The target was a toxin from Chloroflexota, possibly a single domain of it.

Target sequence: MDVDQEKVAQFLREFKALISTGRDFDFIGRPENNSVFINLGLTWRNFIRELLGLSVVDYCSGPENDRDRPGVVWLFGKEIYGHDIYIKLKIYDLGSQRKAKCISFHEANHPIRYPFRK

Starting binder: MIEVKRKEYRRRPPKSPEAEERLRASIAFNRRMQDQIIEDFENDPDAASVEEYRVRFYADDDDGEYLVLELEITR

Modelled complex:
């Protein structure tokens, strides 16, 4: 199914609201994600700023199922310090709360495609 | 004045030494990120507009993702 730009914008607005109000944010500390902080010197503040700066033109693909987990994932890309960073984000429900999750934030192994860039 | 709460979650032992090392490395990294977040709130007066900030850190091993650390900052 084709995803239009408004659906991407709606996801980003909700995701940013969840992380900017300081309520709940989940981070997956796998080696690939951690290496961006260690090897490129990215701080937590700069990491959050990069997420808050995402826009429709950074969209890559999704929504996709998150294997056997509830919720769907949305995939983005962004150049950070000269490196192409693959970003996988999710909004999901835990009881009555909606939560934001960053599943992936690491260097891309393949060129990232951006359907909404000119 | 901020209040900081940290919570660690227990997990059964990993299945292999390699998984155990990955878990330890993940927890160590996540604790470092918690320290950065706390320092940012202590040093940034504009952070005073945030009443409650909660970040959950998950580890990822052969059994999948699971919660290992939680940081809560409250004003």
């Amino acid at each position: 199914m084709d995803v239009d730009q408004e659906k991407v914008a709606q996801f980003l607005r909700e995701f940013k609201a969840l992380i900017s109000t300081g309520r709940d944010f989940d981070f997956i500390g796998r080696p690939e994600n951690n290496s961006v902080f260690i090897n490129l010197g990215l701080t937590w503040r700069n990491f959050i700023r990069e997420l808050l700066g995402l826009s429709v033109v950074d969209y890559c693909s999704g929504p996709e199922n998150d294997r056997d987990r509830p919720g769907v994932v949305w995939l983005f890309g962004k150049e950070i310090y000269g490196h192409d960073i693959y970003i996988k984000l999710k909004i999901y429900d835990l009881g009555s709360q909606r939560k934001a999750k960053c599943i992936s934030f690491h260097e891309a192994n393949h060129p990232i495609r951006y359907p909404f860039r000119k | 004045m901020i209040e900081v709460k940290r919570k660690e979650y227990r997990r059964r032992p990993p299945k292999s030494p390699e998984a155990e090392e990955r878990l330890r490395a993940s927890i160590a990294f996540n604790r470092r990120m918690q320290d950065q977040i706390i320092e940012d709130f202590e040093n940034d007066p504009d952070a005073a507009s945030v009443e409650e900030y909660r970040v959950r850190f998950y580890a990822d091993d052969d059994d999948g993702e699971y919660l290992v650390l939680e940081l809560e900052i409250t004003r």

All structures and outcomes here are model predictions, untested by experiment.

## Step 1

With tyrosine in place of the binder's Arg32 and arginine in place of Val55, predicted affinity decreased, and no reliable binding mode emerged. Arg32, in helix 1, had only grazed target Ile38, while Val55, in strand 2, had packed against target Trp44. A charge probably suited that greasy spot poorly, though neither mutation was tried alone.

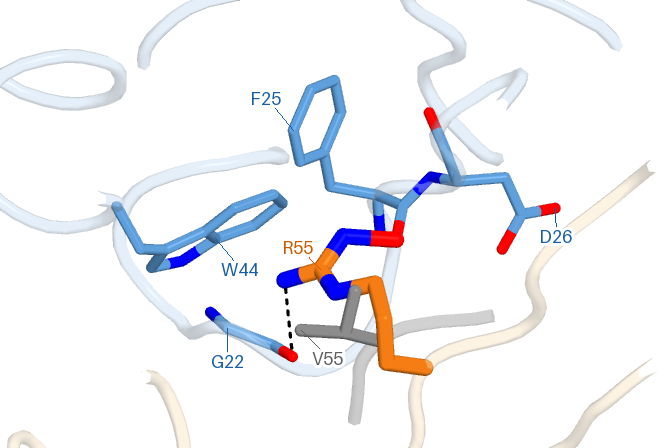
Arginine in place of Val55 near target Phe25 and Trp44, with the old side chain gray, the new one orange and target residues blue. Dashes in these pictures mark polar contacts in a single prediction; only those that persist from model to model count as bonds in the text.

## Step 2

Leucine in place of the binder's Arg11 caused a large decrease in predicted affinity and left the docking uncertain. This loop arginine had no stable contact with the target, so the contacts did not explain the loss.

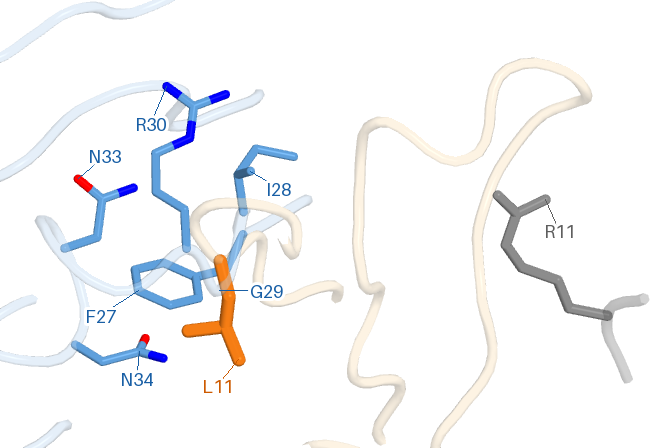
Leucine in place of Arg11, overlaid on the earlier pose near target Phe27 to Arg30.

## Step 3

Strand 2 received glutamine in place of Glu52 and aspartate in place of Phe57. Predicted affinity decreased sharply, with no dependable pose. Glu52 had formed a salt bridge with target Arg23, and Phe57 had lain against target Phe27 and Trp44. Putting a carboxylate among those rings was plausibly costly, but the mutations were not separated.

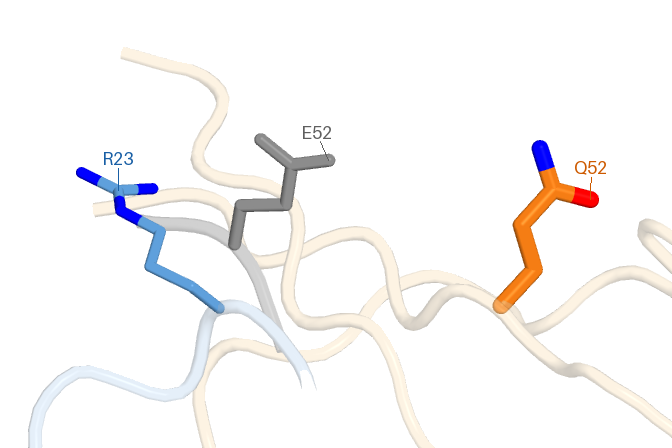
Glutamine in place of Glu52, overlaid on the earlier pose beside target Arg23.

## Step 4

Valine in place of Met33 and tyrosine in place of Asp40, both in helix 1, decreased predicted affinity greatly. The binder could not be placed reliably. Met33 had nestled against target Phe37 and Trp44, while Asp40 only brushed target Arg45. Valine is shorter and less comfortable in a helix, which may have contributed.

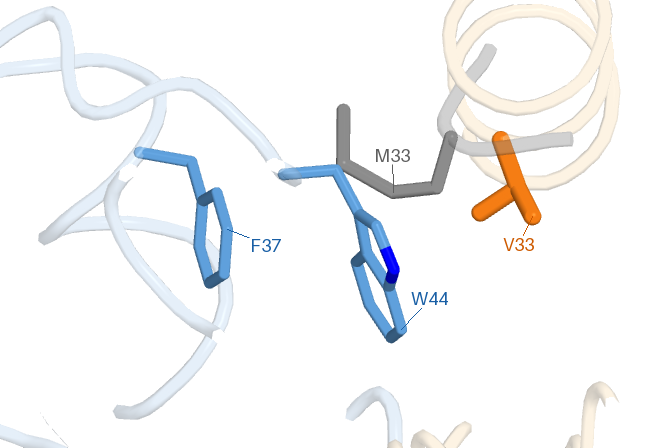
Valine in place of Met33, overlaid on the earlier pose by target Phe37 and Trp44.

## Step 5

The binder took leucine in place of Phe29, glutamate in place of Arg54, asparagine in place of Asp60 and lysine in place of Glu65. Predicted affinity decreased steeply, and no trustworthy complex formed.

Phe29 had packed on target Asn34, Phe37 and Ile38. The others had made salt bridges: Arg54 with target Asp24, Asp60 with target Arg30, and Glu65 with target Arg69 and Lys101. Reversing or removing those charges could have spoiled the match, though no single mutation could be blamed.

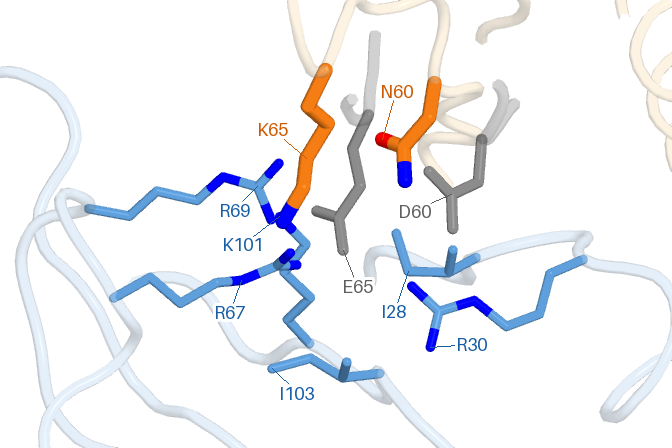
Lysine in place of Glu65 and asparagine in place of Asp60, overlaid on the earlier pose near target Arg30, Arg69 and Lys101.

## Step 6

Glycine in place of the binder's Glu52 left predicted affinity essentially unchanged. The salt bridge to target Arg23 vanished and the pose shifted, parting Asp60 from target Arg30 and Glu65 from target Ile28. The Arg23 bridge therefore looked dispensable. The starting design remained the incumbent.

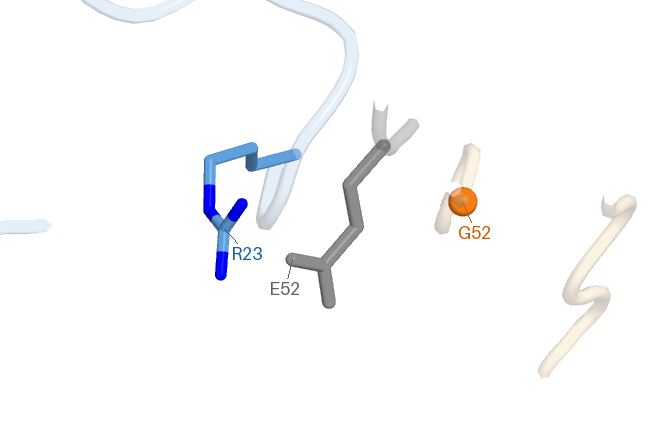
Glycine in place of Glu52, beside target Arg23.

## Step 7

Predicted affinity increased with leucine in place of the binder's Val50 and valine in place of Ala59, and this became the incumbent. In its loop, Val50 had grazed target Thr21, and leucine reached lightly to Ser20 and Gly22 too. Val59 newly brushed target Gly29, although Arg56 and Glu65 lost some packing. Extra reach or valine's preference for strands may have helped.

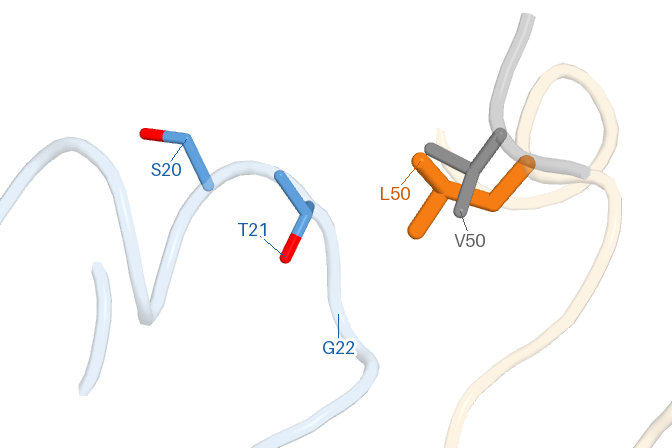
Leucine in place of Val50, near target Ser20, Thr21 and Gly22.

## Step 8

Tryptophan in place of the binder's Phe29, together with asparagine in place of Leu50, decreased predicted affinity. The larger ring kept the old contacts and added target Phe27, while Asn50 packed on target Thr21. Binder Asp44 stopped packing against target Arg45. Added contact did not mean a better fit, and either mutation could have been responsible.

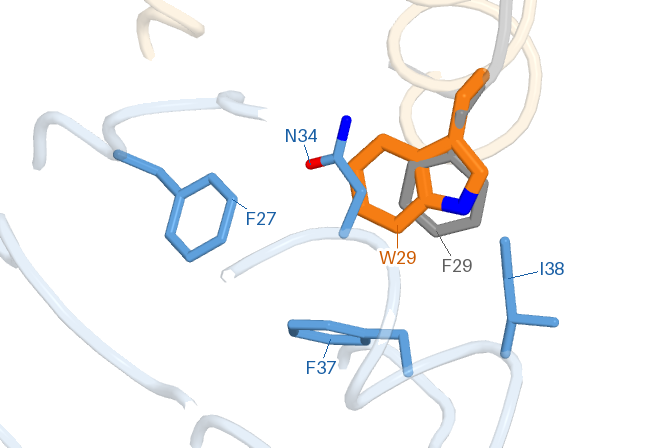
Tryptophan in place of Phe29, among target Phe27, Asn34, Phe37 and Ile38.

## Step 9

Serine in place of Asp60, in strand 2, brought a large decrease in predicted affinity. The aspartate had rested on target Ile28, whereas serine rested on Arg30. Binder Glu65 gained a salt bridge to Arg30, and Leu50 packed on target Thr21. Losing a negative charge near that arginine may have mattered in this background.

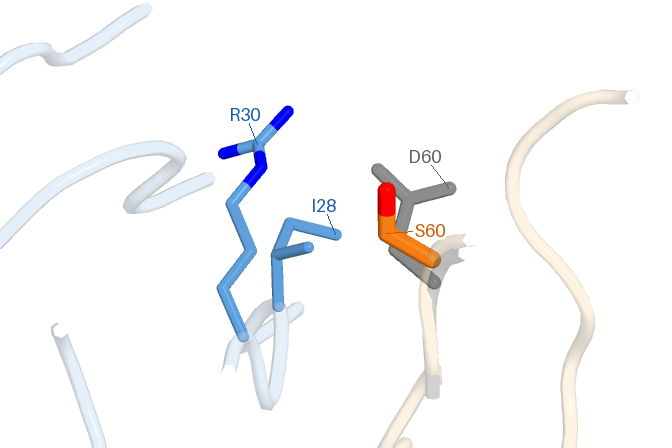
Serine in place of Asp60, near target Ile28 and Arg30.

## Step 10

With proline in place of the binder's Asp60, predicted affinity decreased heavily. Packing again moved from target Ile28 to Arg30, and Val55 lost contact with target Phe25, despite gains at Ser26 and Glu65. Proline removes the charge and also lacks the backbone NH that strands pair with, so either could have hurt.

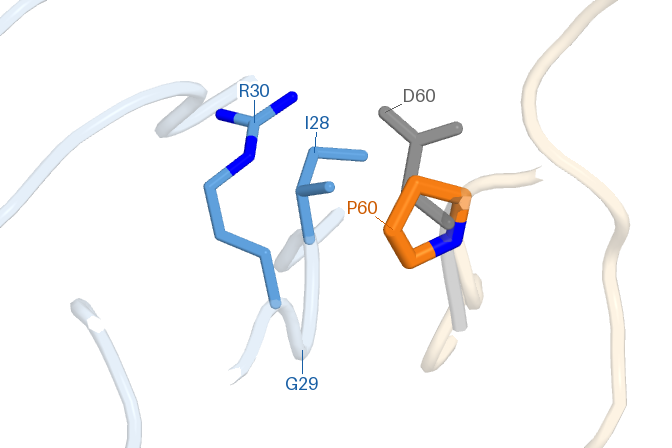
Proline in place of Asp60, near target Ile28, Gly29 and Arg30.

## Step 11

Leucine in place of Ile73, in strand 3, increased predicted affinity and was carried forward. Neither side chain made lasting contact with the target. An effect on the binder's own packing was possible, but the interface offered no explanation.

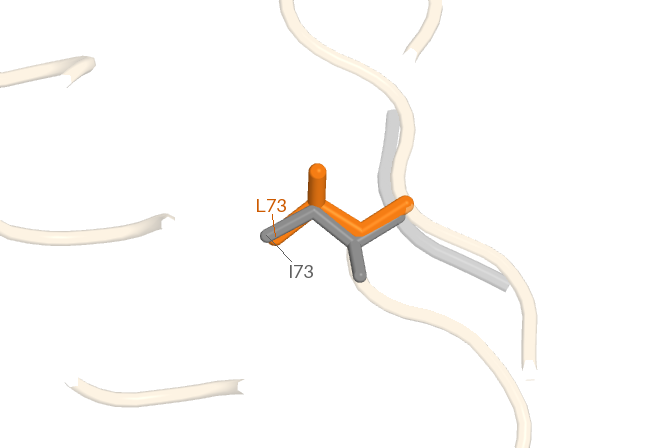
Leucine in place of Ile73, with no target residue close enough to draw.

## Step 12

This step combined tryptophan in place of the binder's Phe29, lysine in place of Arg56, and glutamate in place of both Asp61 and Asp63. Predicted affinity decreased substantially.

Trp29 again reached target Phe27. Lys56 kept the backbone pairing with Phe27 and contacted target Asp26, but lost the pairing with Phe25. Glu61 left target Arg30 to pack on Ile28 and form a salt bridge with Arg69, which Glu63 no longer touched. Weaker strand pairing or the bulkier ring might have outweighed the new bridge.

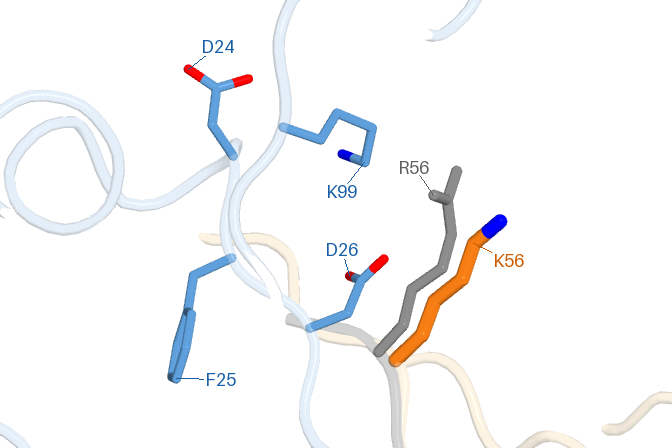
Lysine in place of Arg56, near target Asp24, Phe25, Asp26 and Lys99.

## Step 13

Serine in place of the binder's Asp60, now alongside Leu73, produced a large decrease in predicted affinity. Aspartate had just touched target Ile28, and serine lightly touched both Ile28 and Arg30, while Glu65 gained packing on Ile28. Such small changes did not account for the loss.

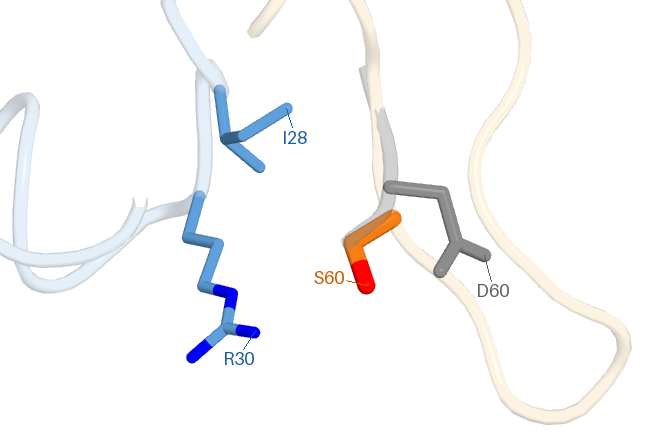
Serine in place of Asp60, beside target Ile28 and Arg30.

## Step 14

Predicted affinity decreased when helix 1 took alanine in place of Ser26 and glutamate in place of Gln36. Ala26 still skimmed target Gly29 and Asn34, but no longer Arg30 or Pro31. Glu36, like glutamine, packed on target Thr43 and hydrogen-bonded to the Trp44 backbone. The cause remained unclear.

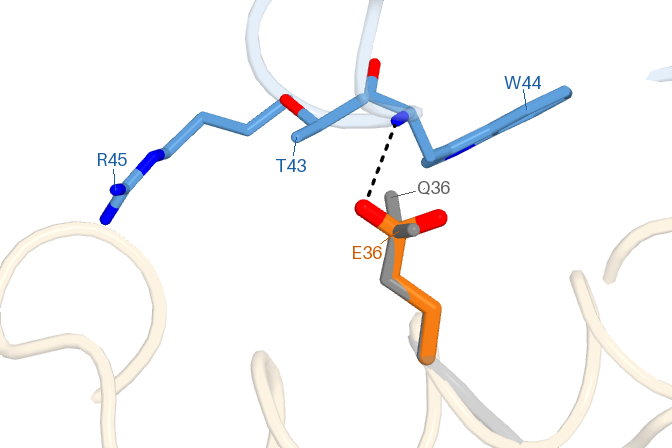
Glutamate in place of Gln36, near target Thr43, Trp44 and Arg45.

## Step 15

Alanine in place of Asn30, in helix 1, increased predicted affinity and gave a new incumbent. The asparagine had hydrogen-bonded to the backbone of target Gly29. Alanine made no lasting contact, but binder Asp60 now paired with Gly29, backbone to backbone. The smaller, helix-friendly residue may have freed Gly29 to extend the strand pairing.

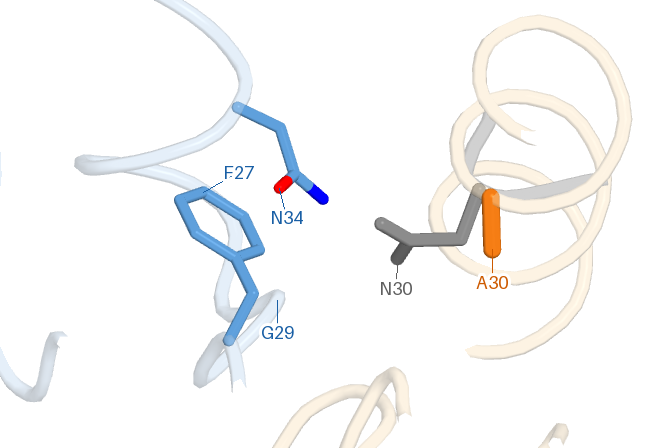
Alanine in place of Asn30, near target Phe27, Gly29 and Asn34.

## Step 16

Predicted affinity held about level with glycine in place of the binder's Glu52, and the incumbent stayed. Both residues merely skirted target Thr21 and Gly22. Arg56 traded packing on target Asp26 for a salt bridge with Asp24, and Asp60 lost its pairing with target Gly29. The side chain at 52 again seemed to matter little.

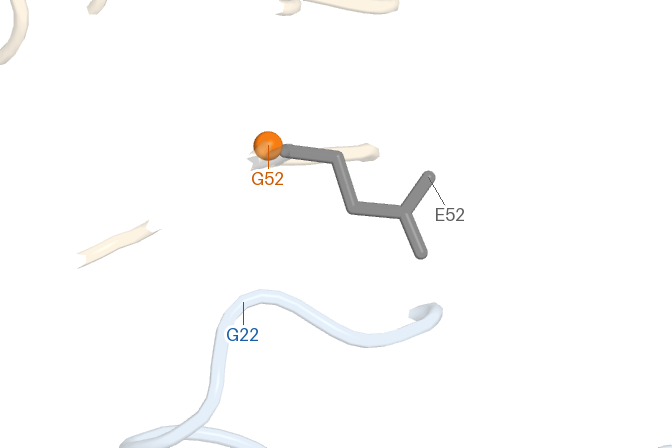
Glycine in place of Glu52, beside target Gly22.

## Step 17

Lysine in place of the binder's Tyr9 and leucine in place of Asp40 decreased predicted affinity drastically, leaving the pose unresolved. Asp40 had formed a salt bridge with target Arg45, which leucine cannot make. Tyr9, in strand 1, had no regular target contact but may have supported the fold. Their effects could not be separated here.

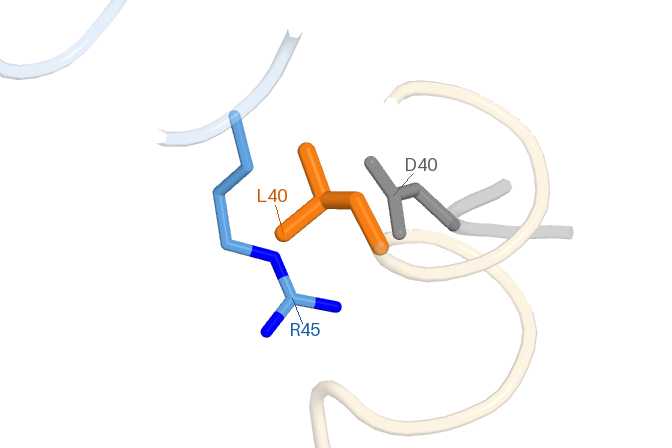
Leucine in place of Asp40, overlaid on the earlier pose by target Arg45.

## Step 18

The binder received alanine in place of Ile38, leucine in place of Asp40, methionine in place of Tyr53 and serine in place of Asp60. Predicted affinity increased, and all four were kept.

Position 38 stayed clear of the target. Leu40 replaced the salt bridge with packing on target Arg45, whose long side chain offers a nonpolar surface. Met53 still lay on target Gly22 but lacked tyrosine's hydrogen bond to Trp44. Ser60 lost the pairing with target Gly29 and only grazed that region. Meanwhile, the backbones of Arg54 and Asp61 gained hydrogen bonds to target Arg23 and Arg30, respectively, and Arg56 formed a salt bridge with target Asp24.

No mutation could take sole credit. Leu40's acceptance cast suspicion on Lys9 in step 17, while Ser60, harmful alone, evidently depended on its background.

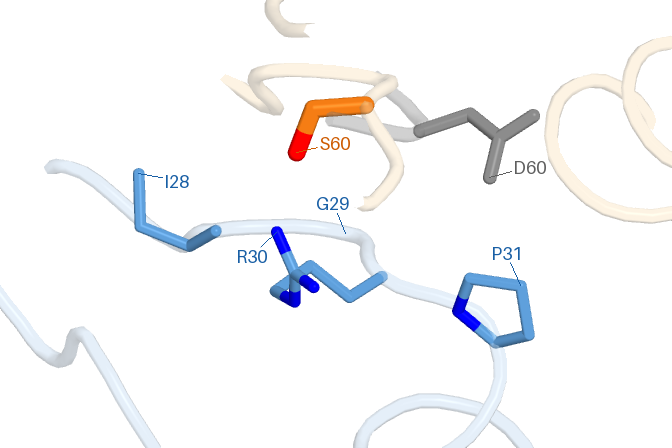
Serine in place of Asp60, near target Ile28, Gly29, Arg30 and Pro31.

## What the predictions favored

Step 18 gave the best design, with a confidently modelled interface and a large increase in predicted affinity over the start.

Final binder: MIEVKRKEYRRRPPKSPEAEERLRASIAFARRMQDQIAELFENDPDAASLEEMRVRFYVSDDDGEYLVLELELTR

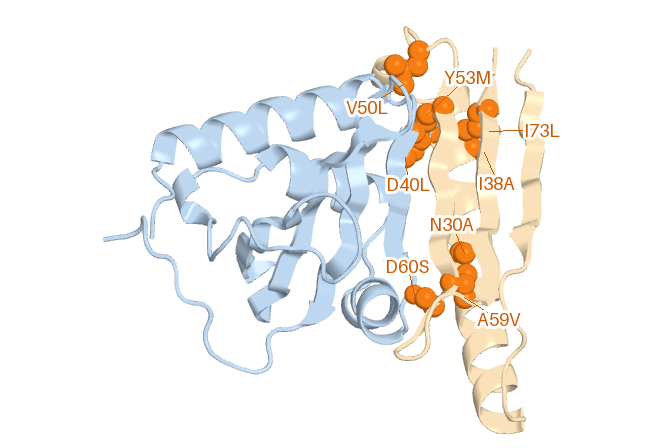
The final complex, with the target pale blue, the binder pale orange and side chains changed from the start as orange spheres.

The predictions favored a strand whose backbone, at binder Arg54, Arg56 and Tyr58, paired with the target between Arg23 and Gly29. Beside it, hydrophobic Phe29, Met33, Ile37, Val55 and Phe57 covered the patch formed by target Phe27, Phe37, Ile38 and Trp44, with Gln36 hydrogen-bonding to the Trp44 backbone. Around the edge, the binder's arginines met target Asp24 and Asp26, and its Asp44 and Asp62 met target Arg45 and Arg30.

Small alanine was preferred at binder position 30 and leucine at 73, while 52 tolerated glycine. Combinations that put charges in the hydrophobic patch, shortened Met33, replaced Phe29 or reversed the edge charges fared poorly, so the predictions argued against them. They also argued against replacing Asp60 alone, or assuming that a residue without target contacts, such as Arg11, was free to change.